The target is a DUF4177 domain-containing protein from Hymenobacter: MSLLPPAQQRTAALSVLLAVGPLLAPAQSTPAKGYDFLTVTAIESSTKSLARLIITPAFQGKTEVQLEAPGGLSFDKNLAKIARNTELVNRQLTDLTAAGWELVQAYPFTYSPDFPTTRYLFRKARS

The starting binder is a nanobody (VHH): EVQLVESGGGLVQPGGSLRLSCAASGGSLSYPVMGWFRQAPGKEREFVAAIDLNDGDTAYADSVKGRFTISADNSKNTAYLQMNSLKPEDTAVYYCAKGIGRRFPDWGQGTLVTVSS

Structure prediction before any mutation:
Amino acid sequence: MSLLPPAQQRTAALSVLLAVGPLLAPAQSTPAKGYDFLTVTAIESSTKSLARLIITPAFQGKTEVQLEAPGGLSFDKNLAKIARNTELVNRQLTDLTAAGWELVQAYPFTYSPDFPTTRYLFRKARS
Amino acid sequence: EVQLVESGGGLVQPGGSLRLSCAASGGSLSYPVMGWFRQAPGKEREFVAAIDLNDGDTAYADSVKGRFTISADNSKNTAYLQMNSLKPEDTAVYYCAKGIGRRFPDWGQGTLVTVSS
């Protein structure tokens, strides 16, 4: 920090902050060999055989995770199933980031009104 | 499209038993709840029993608790209603339905049960 006259000191400090401003923005560079991509597709369905996470490509030998299928007779049981599904999604996202995958985007994907779907797009720099 | 076909209705004496079947087939079978409803002449259609095909949870109308048992065979997409200790008040057309939560969009054509001495 430079000690300037009081007024110039504020001006110089502001100028330094403005000069550092671009360095505070994330450095956006594409790796020399590009990225690998991985998508987690979450199908939240009231049909048990459809309710799952699909992991593409396989991650640590895993291509899918079974989800609970809410839509039954008990409101409280349906809420509990939704909460457990959220825990399973969070665990999958956590495991991916702990393995060096970066979450790029989460977005809705609608196959059909009966099959609400969310996709989680990940990338990892290629070595 | 889903088709629901009921069978097993008939004439039975008071105190007797019948077993109804409902086979589901066709298009999307995405609704996880199968249920039975009934309608006596001049009365509104009323709930009888339902089963969640995913976890086997059941619900019954108070008027049939202890006498009727709903079950399912998921490999056949079929629900069953075992009706024991039948009373004249159980006389109705019985409808199979499929739905989600407590909403039932899909219905069968019905099977008549008559309980008479």

The site combines target loop residues S46, T47, A69 through S74 and D114 with helical residues K48, L50, F75, K77, N78 and K81. Numbering runs sequentially along each chain, without an antibody scheme. All structures and binding outcomes here are computed, not measured. Each round makes substitutions in the parent, the best design so far.

Q: What does D to W at position 52, in CDR2, do?

A: It is computed to be strongly unfavorable. The binder's D52 rests against target G72 and forms a salt bridge with K81. With tryptophan, no reliable pose emerges, perhaps because the ring is too bulky here.

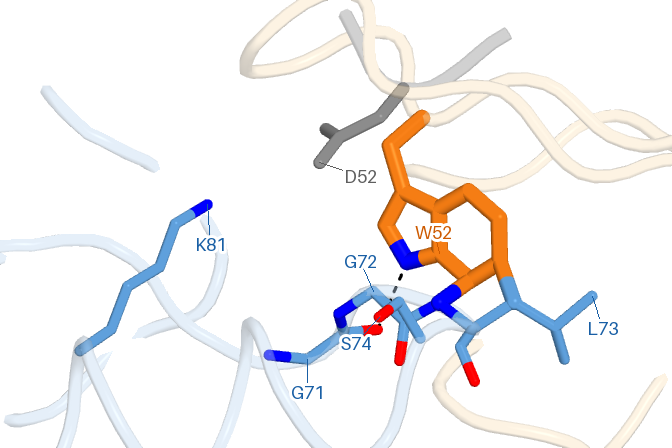
D to W at position 52 near target G72, L73 and K81, with the old side chain gray, the new one orange and target residues blue. Each close-up shows one of several predicted models, with close polar atoms joined by dashes; the description keeps to bonds found in a majority of the models.

Q: How about S to L at position 30 (CDR1) with R to W at position 102 (CDR3)?

A: The pair is predicted to boost binding and becomes the parent. Position 30 shifts its backbone hydrogen bond from target S46 to T47 and now contacts D114. Where arginine only grazed target L73, tryptophan lies against it and hydrogen-bonds to its backbone. Either substitution could be responsible.

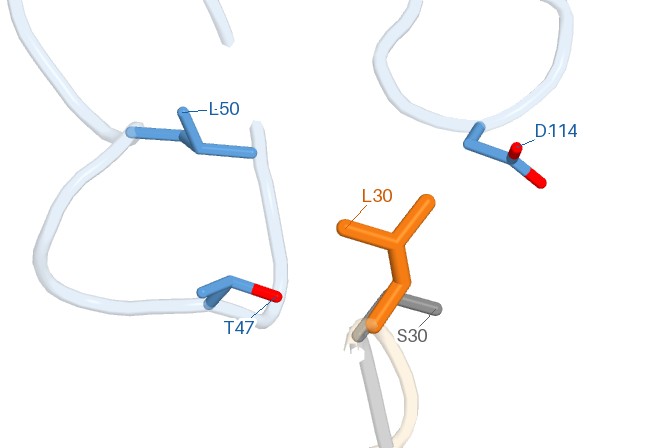
S to L at position 30, with target T47, L50 and D114.

Q: What follows from L to W at position 30 and D to T at position 52?

A: Predicted binding diminishes. The binder's W30 trades target T47 and D114 for S46 and F115. T52 stays against target G72 and exchanges packing with L73 for a backbone hydrogen bond. The contacts do not reveal which substitution costs more.

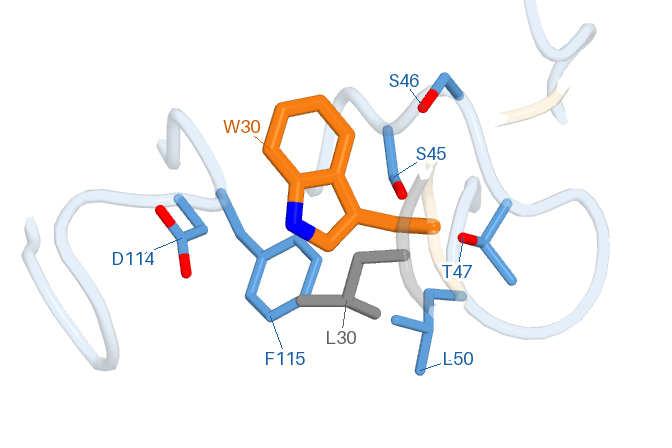
L to W at position 30, with target S46, T47, D114 and F115.

Q: And L to K at position 30?

A: This is computed to be about neutral, so leucine stays. Lysine preserves the contacts with target T47 and D114 and adds a salt bridge to D114, while binder D52 loses its packing with L73. Water may offset much of the charge pair's value.

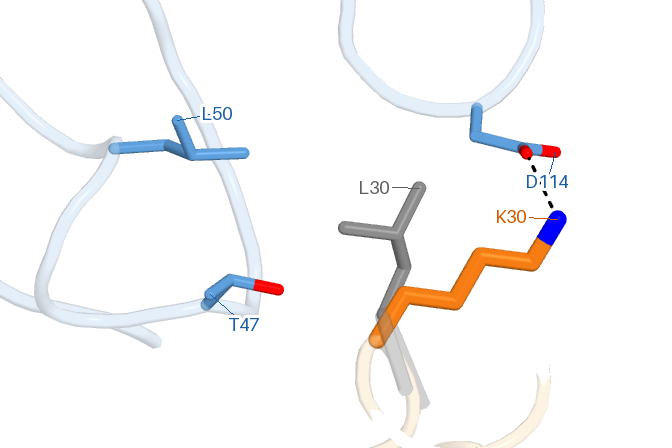
L to K at position 30, with target T47, L50 and D114.

Q: What happens with G to P at position 101, in CDR3?

A: Binding is predicted to diminish sharply. The binder's G101 makes a backbone-to-backbone hydrogen bond with target G71. Proline lacks an amide hydrogen and restricts the loop, which may explain why no dependable pose is found.

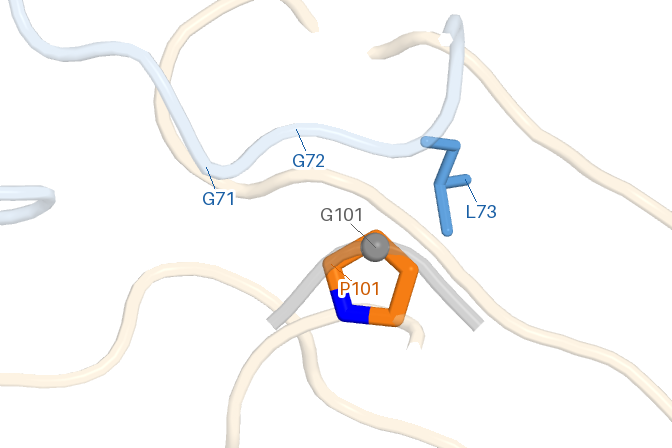
G to P at position 101, with target G71, G72 and L73.

Q: How do D to T at position 55 and D to G at position 57 fare in CDR2?

A: Together they are computed to be highly unfavorable. The parent's D55 and D57 form salt bridges with target K81 and K77, respectively. With both acids gone the pose is uncertain, suggesting that this positive patch needs some opposing charge.

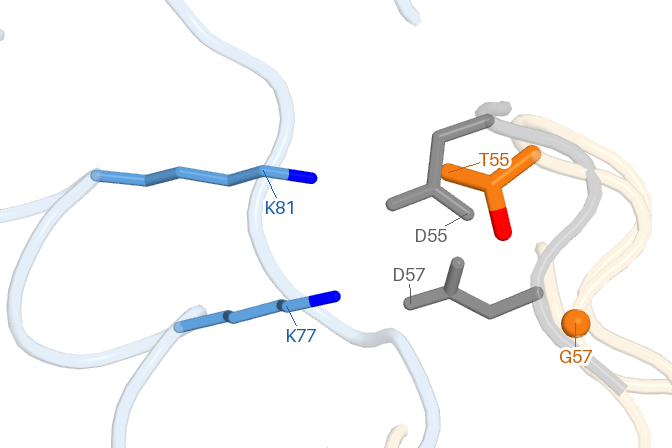
D to T at position 55 and D to G at position 57, with target K77 and K81.

Q: What about N to D at position 54 (CDR2) with W to M at position 102?

A: A large drop in binding is predicted. The binder's N54 hydrogen-bonds to the backbone of target S46 and K48, whereas aspartate, which lacks asparagine's donor group, merely rests against K48. Methionine scarcely reaches target L73. Elsewhere, the binder loses the D55 bridge to K81 and the D52 contact with G72.

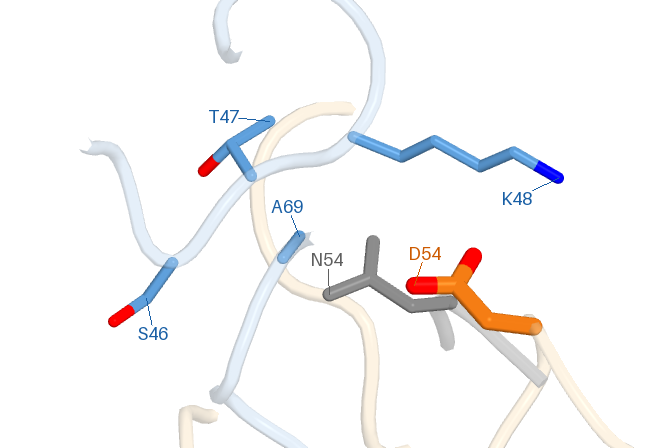
N to D at position 54, with target S46, T47, K48 and A69.

Q: What comes of N to I at position 54 and D to L at position 57?

A: The combination is computed to be unfavorable. Isoleucine meets target G71 and leucine meets S74, but the hydrogen bonds to S46 and K48 and the bridge to K77 disappear. Despite gains at binder L30 and D52, nonpolar contact seems a poor replacement.

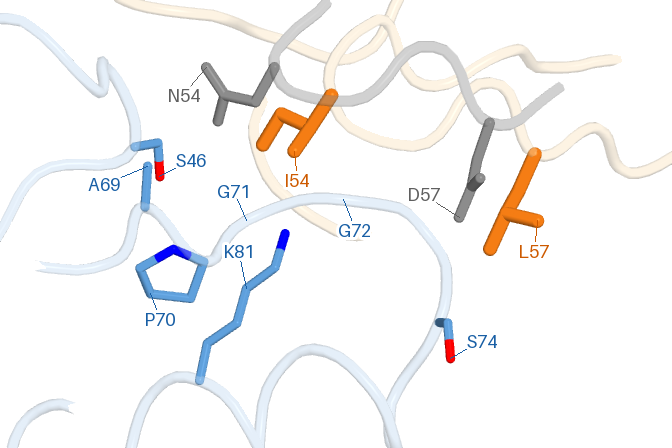
N to I at position 54 and D to L at position 57, with target S46, G71, S74 and K81.

Q: How does the design respond to I to W at position 51 (CDR2) with G to Y at position 101?

A: Predicted binding gets a boost, and both substitutions carry forward. Tyrosine retains the backbone bond to target G71 and settles against L73 and F75, hydrophobic partners well suited to an aromatic ring. The binder's I51 only brushed L73, and W51 makes no lasting contact. Tyrosine is the likelier contributor, though it is not tested alone.

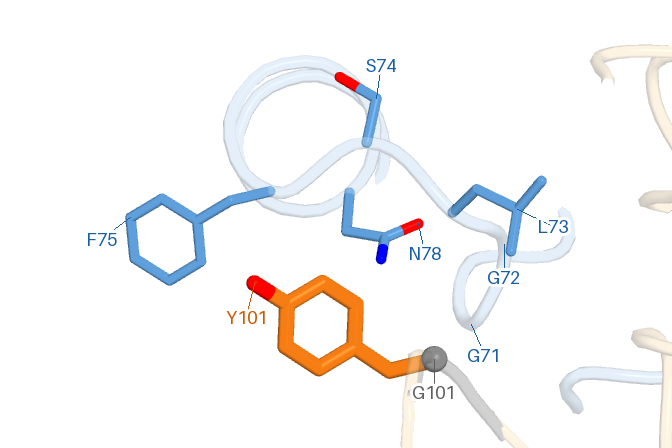
G to Y at position 101, with target G71, L73, F75 and N78.

Q: What is the effect of P to D at position 32 (CDR1) with Y to D at position 101?

A: It is computed to be very unfavorable, with no credible pose. In the parent, P32 lies against target S46 and G71, and Y101 covers L73 and F75. Charges are probably costly against these uncharged surfaces.

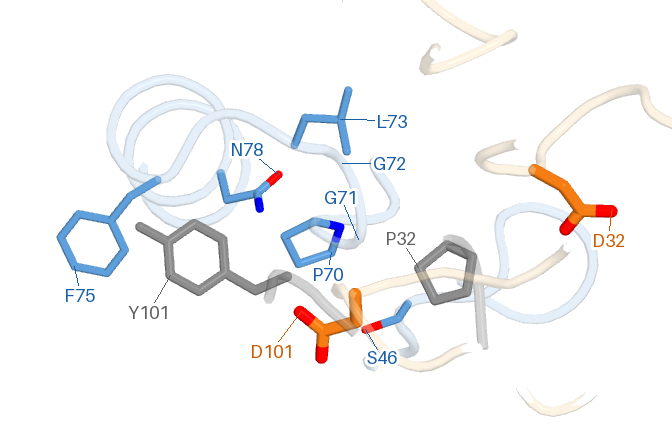
P to D at position 32 and Y to D at position 101, with target S46, G71, L73 and F75.

Q: And P to N at position 32 with W to M at position 102?

A: These are predicted to diminish binding. Asparagine loses target G71 and hardly meets S46. Methionine still contacts target L73 but gives up tryptophan's hydrogen bond. Neighboring contacts rearrange too, with binder Y101 moving off L73.

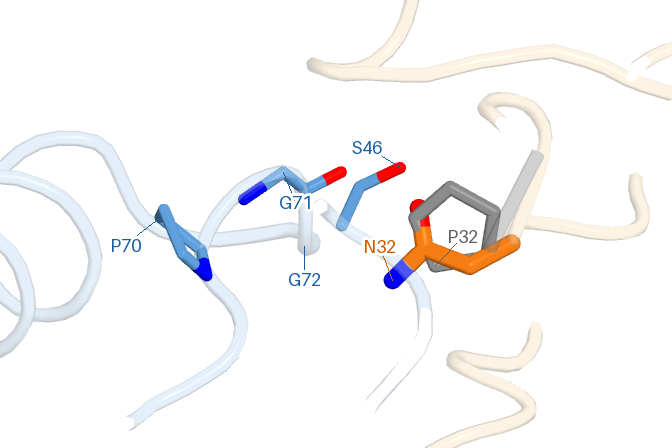
P to N at position 32, with target S46, P70, G71 and G72.

Q: What does M to W at position 34, in CDR1, do?

A: The substitution is computed to be favorable and joins the parent. Neither side chain holds a contact with the target, but binder D52 gains a hydrogen bond to the backbone of L73. Tryptophan may help position the loops indirectly, though the contacts cannot establish that.

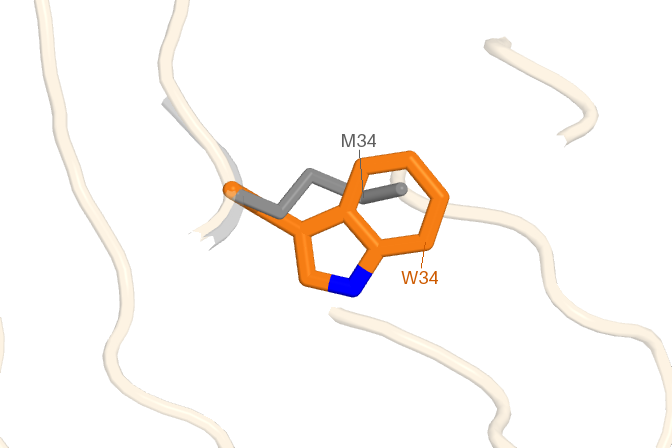
M to W at position 34, with no target residue close enough to draw.

Q: How about D to L at position 52?

A: Binding is predicted to diminish steeply, and no convincing pose remains. The parent's D52 nestles against target G72 and L73 and bonds to the L73 backbone. Leucine's side chain cannot hydrogen-bond. Taken with the tryptophan result, this suggests a spot for something small and polar.

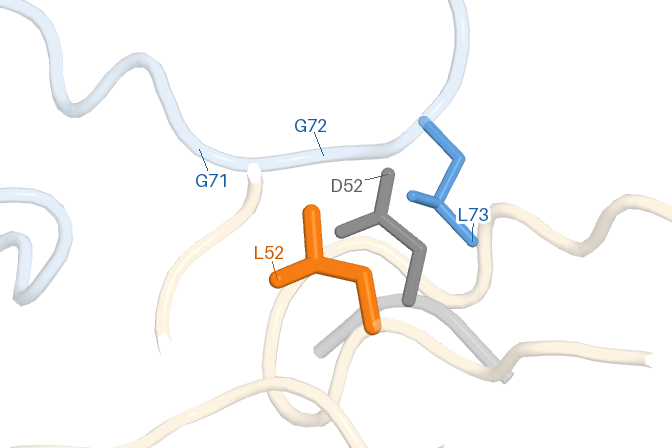
D to L at position 52, with target G71, G72 and L73.

Q: What happens with D to P at position 57 and I to T at position 100 (CDR3)?

A: The pair is computed to be strongly unfavorable, and the binder cannot be placed reliably. Proline removes the acid that pairs with target K77, while threonine shrinks the nonpolar side chain lying against S46 and G71. Either loss could matter.

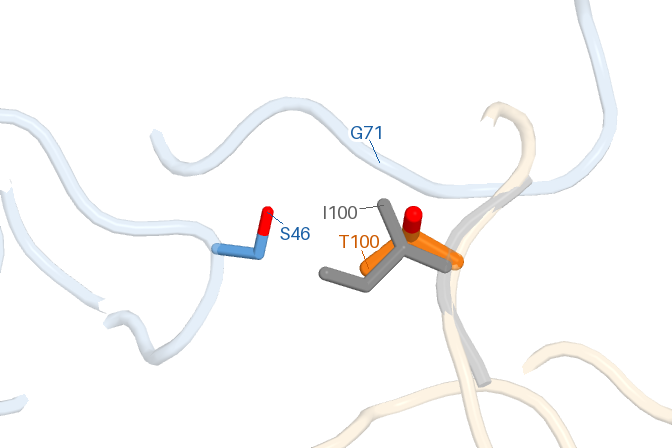
I to T at position 100, with target S46 and G71.

Q: What of L to N at position 30 with I to W at position 100?

A: Predicted binding diminishes. Asparagine keeps the backbone bond to target T47 but loses leucine's packing with T47 and D114. Tryptophan, despite its size, touches target G71 and no longer S46. The poorer fit at either position may be the cause.

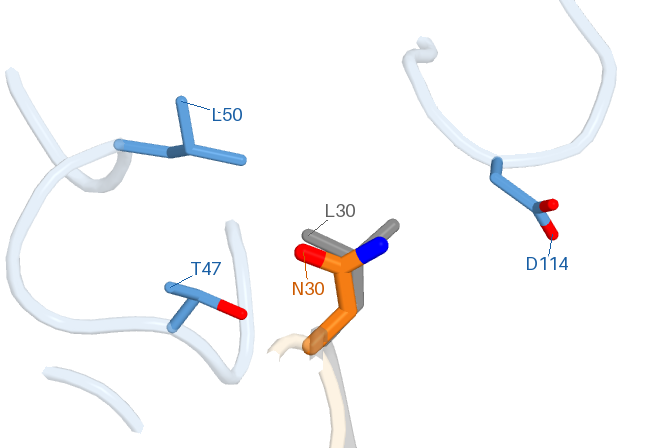
L to N at position 30, with target T47, L50 and D114.

Q: How does L to R at position 53, in CDR2, fare?

A: Binding is predicted to stay about level, so the parent stands. Leucine has no persistent contact, and arginine only skims target T47 and K48. Binder N54, D55 and D57 pick up contacts with P70, K77 and L73, respectively, without evident benefit.

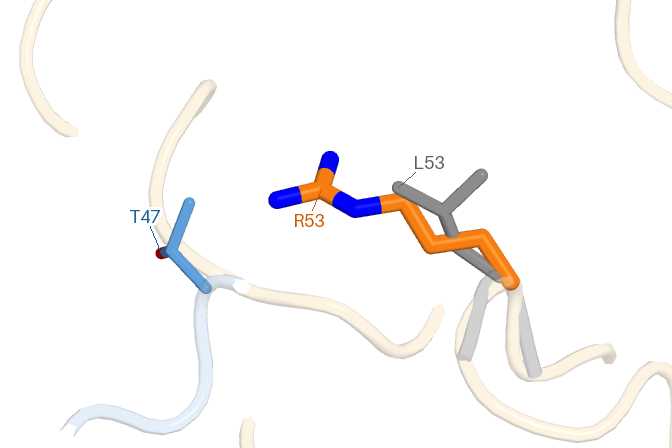
L to R at position 53, with target T47.

Q: What about P to D at position 32 with N to D at position 54?

A: This is computed to be unfavorable. The binder's D32 swaps packing with target S46 for a bond to the K48 backbone. D54 gains salt bridges to target K48 and K81, but loses the bond to S46 and sits near the negative E68. Binder D52 gains a bridge to K81 yet loses its L73 bond. Repulsion and lost hydrogen bonds may outweigh the new charge pairs.

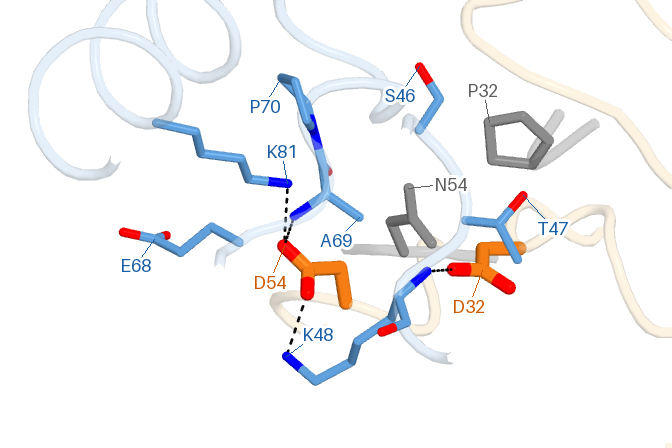
P to D at position 32 and N to D at position 54, with target S46, K48, E68 and K81.

Q: And L to R at position 53 with P to D at position 105 (CDR3)?

A: The computed effect is roughly neutral, and neither is kept. Both positions lack stable target contacts before and after. The neighboring CDR2 gains seen with arginine alone reappear, again to little effect.

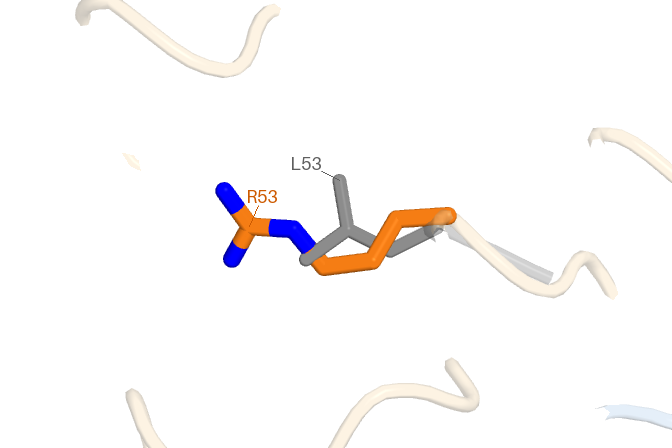
L to R at position 53, with no target residue near enough to show.

The best design overall carries L30, W34, W51, Y101 and W102. It is predicted to bind far better than the start, with moderate confidence in its modelled interface. Its sequence is: EVQLVESGGGLVQPGGSLRLSCAASGGSLLYPVWGWFRQAPGKEREFVAAWDLNDGDTAYADSVKGRFTISADNSKNTAYLQMNSLKPEDTAVYYCAKGIYWRFPDWGQGTLVTVSS

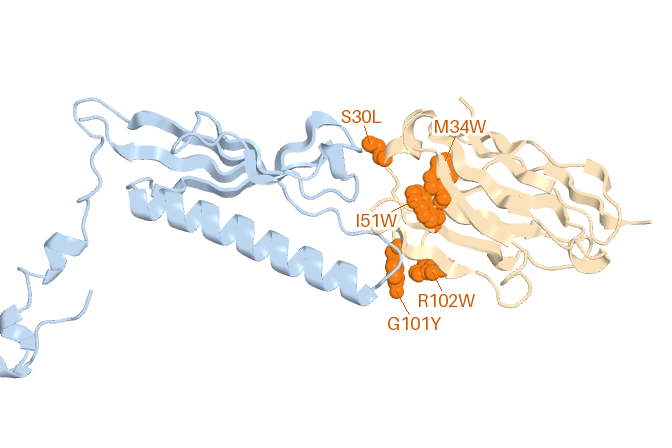
The final complex, with the target pale blue, the binder pale orange and side chains that differ from the start as orange spheres.

The predictions favor a binder that grips the target's G71 to F75 stretch. Aromatic Y101 and W102 combine backbone hydrogen bonds with hydrophobic packing there, supported by binder V33, A50 and a small, polar D52. Near target S46, the preferred binder residues are P32, I100 and a neutral, hydrogen-bonding N54, while acidic D55 and D57 meet K81 and K77. Position 30 accepts leucine or lysine, both long enough to reach target D114, and W34 appears to help indirectly.

The predictions argue against large nonpolar residues at position 52, proline at 101, and removing the acids that face the target's lysines. Combinations that put aspartate at 32, 54 or 101, or methionine at 102, are also disfavored, and an extra salt bridge is no guarantee of better predicted binding.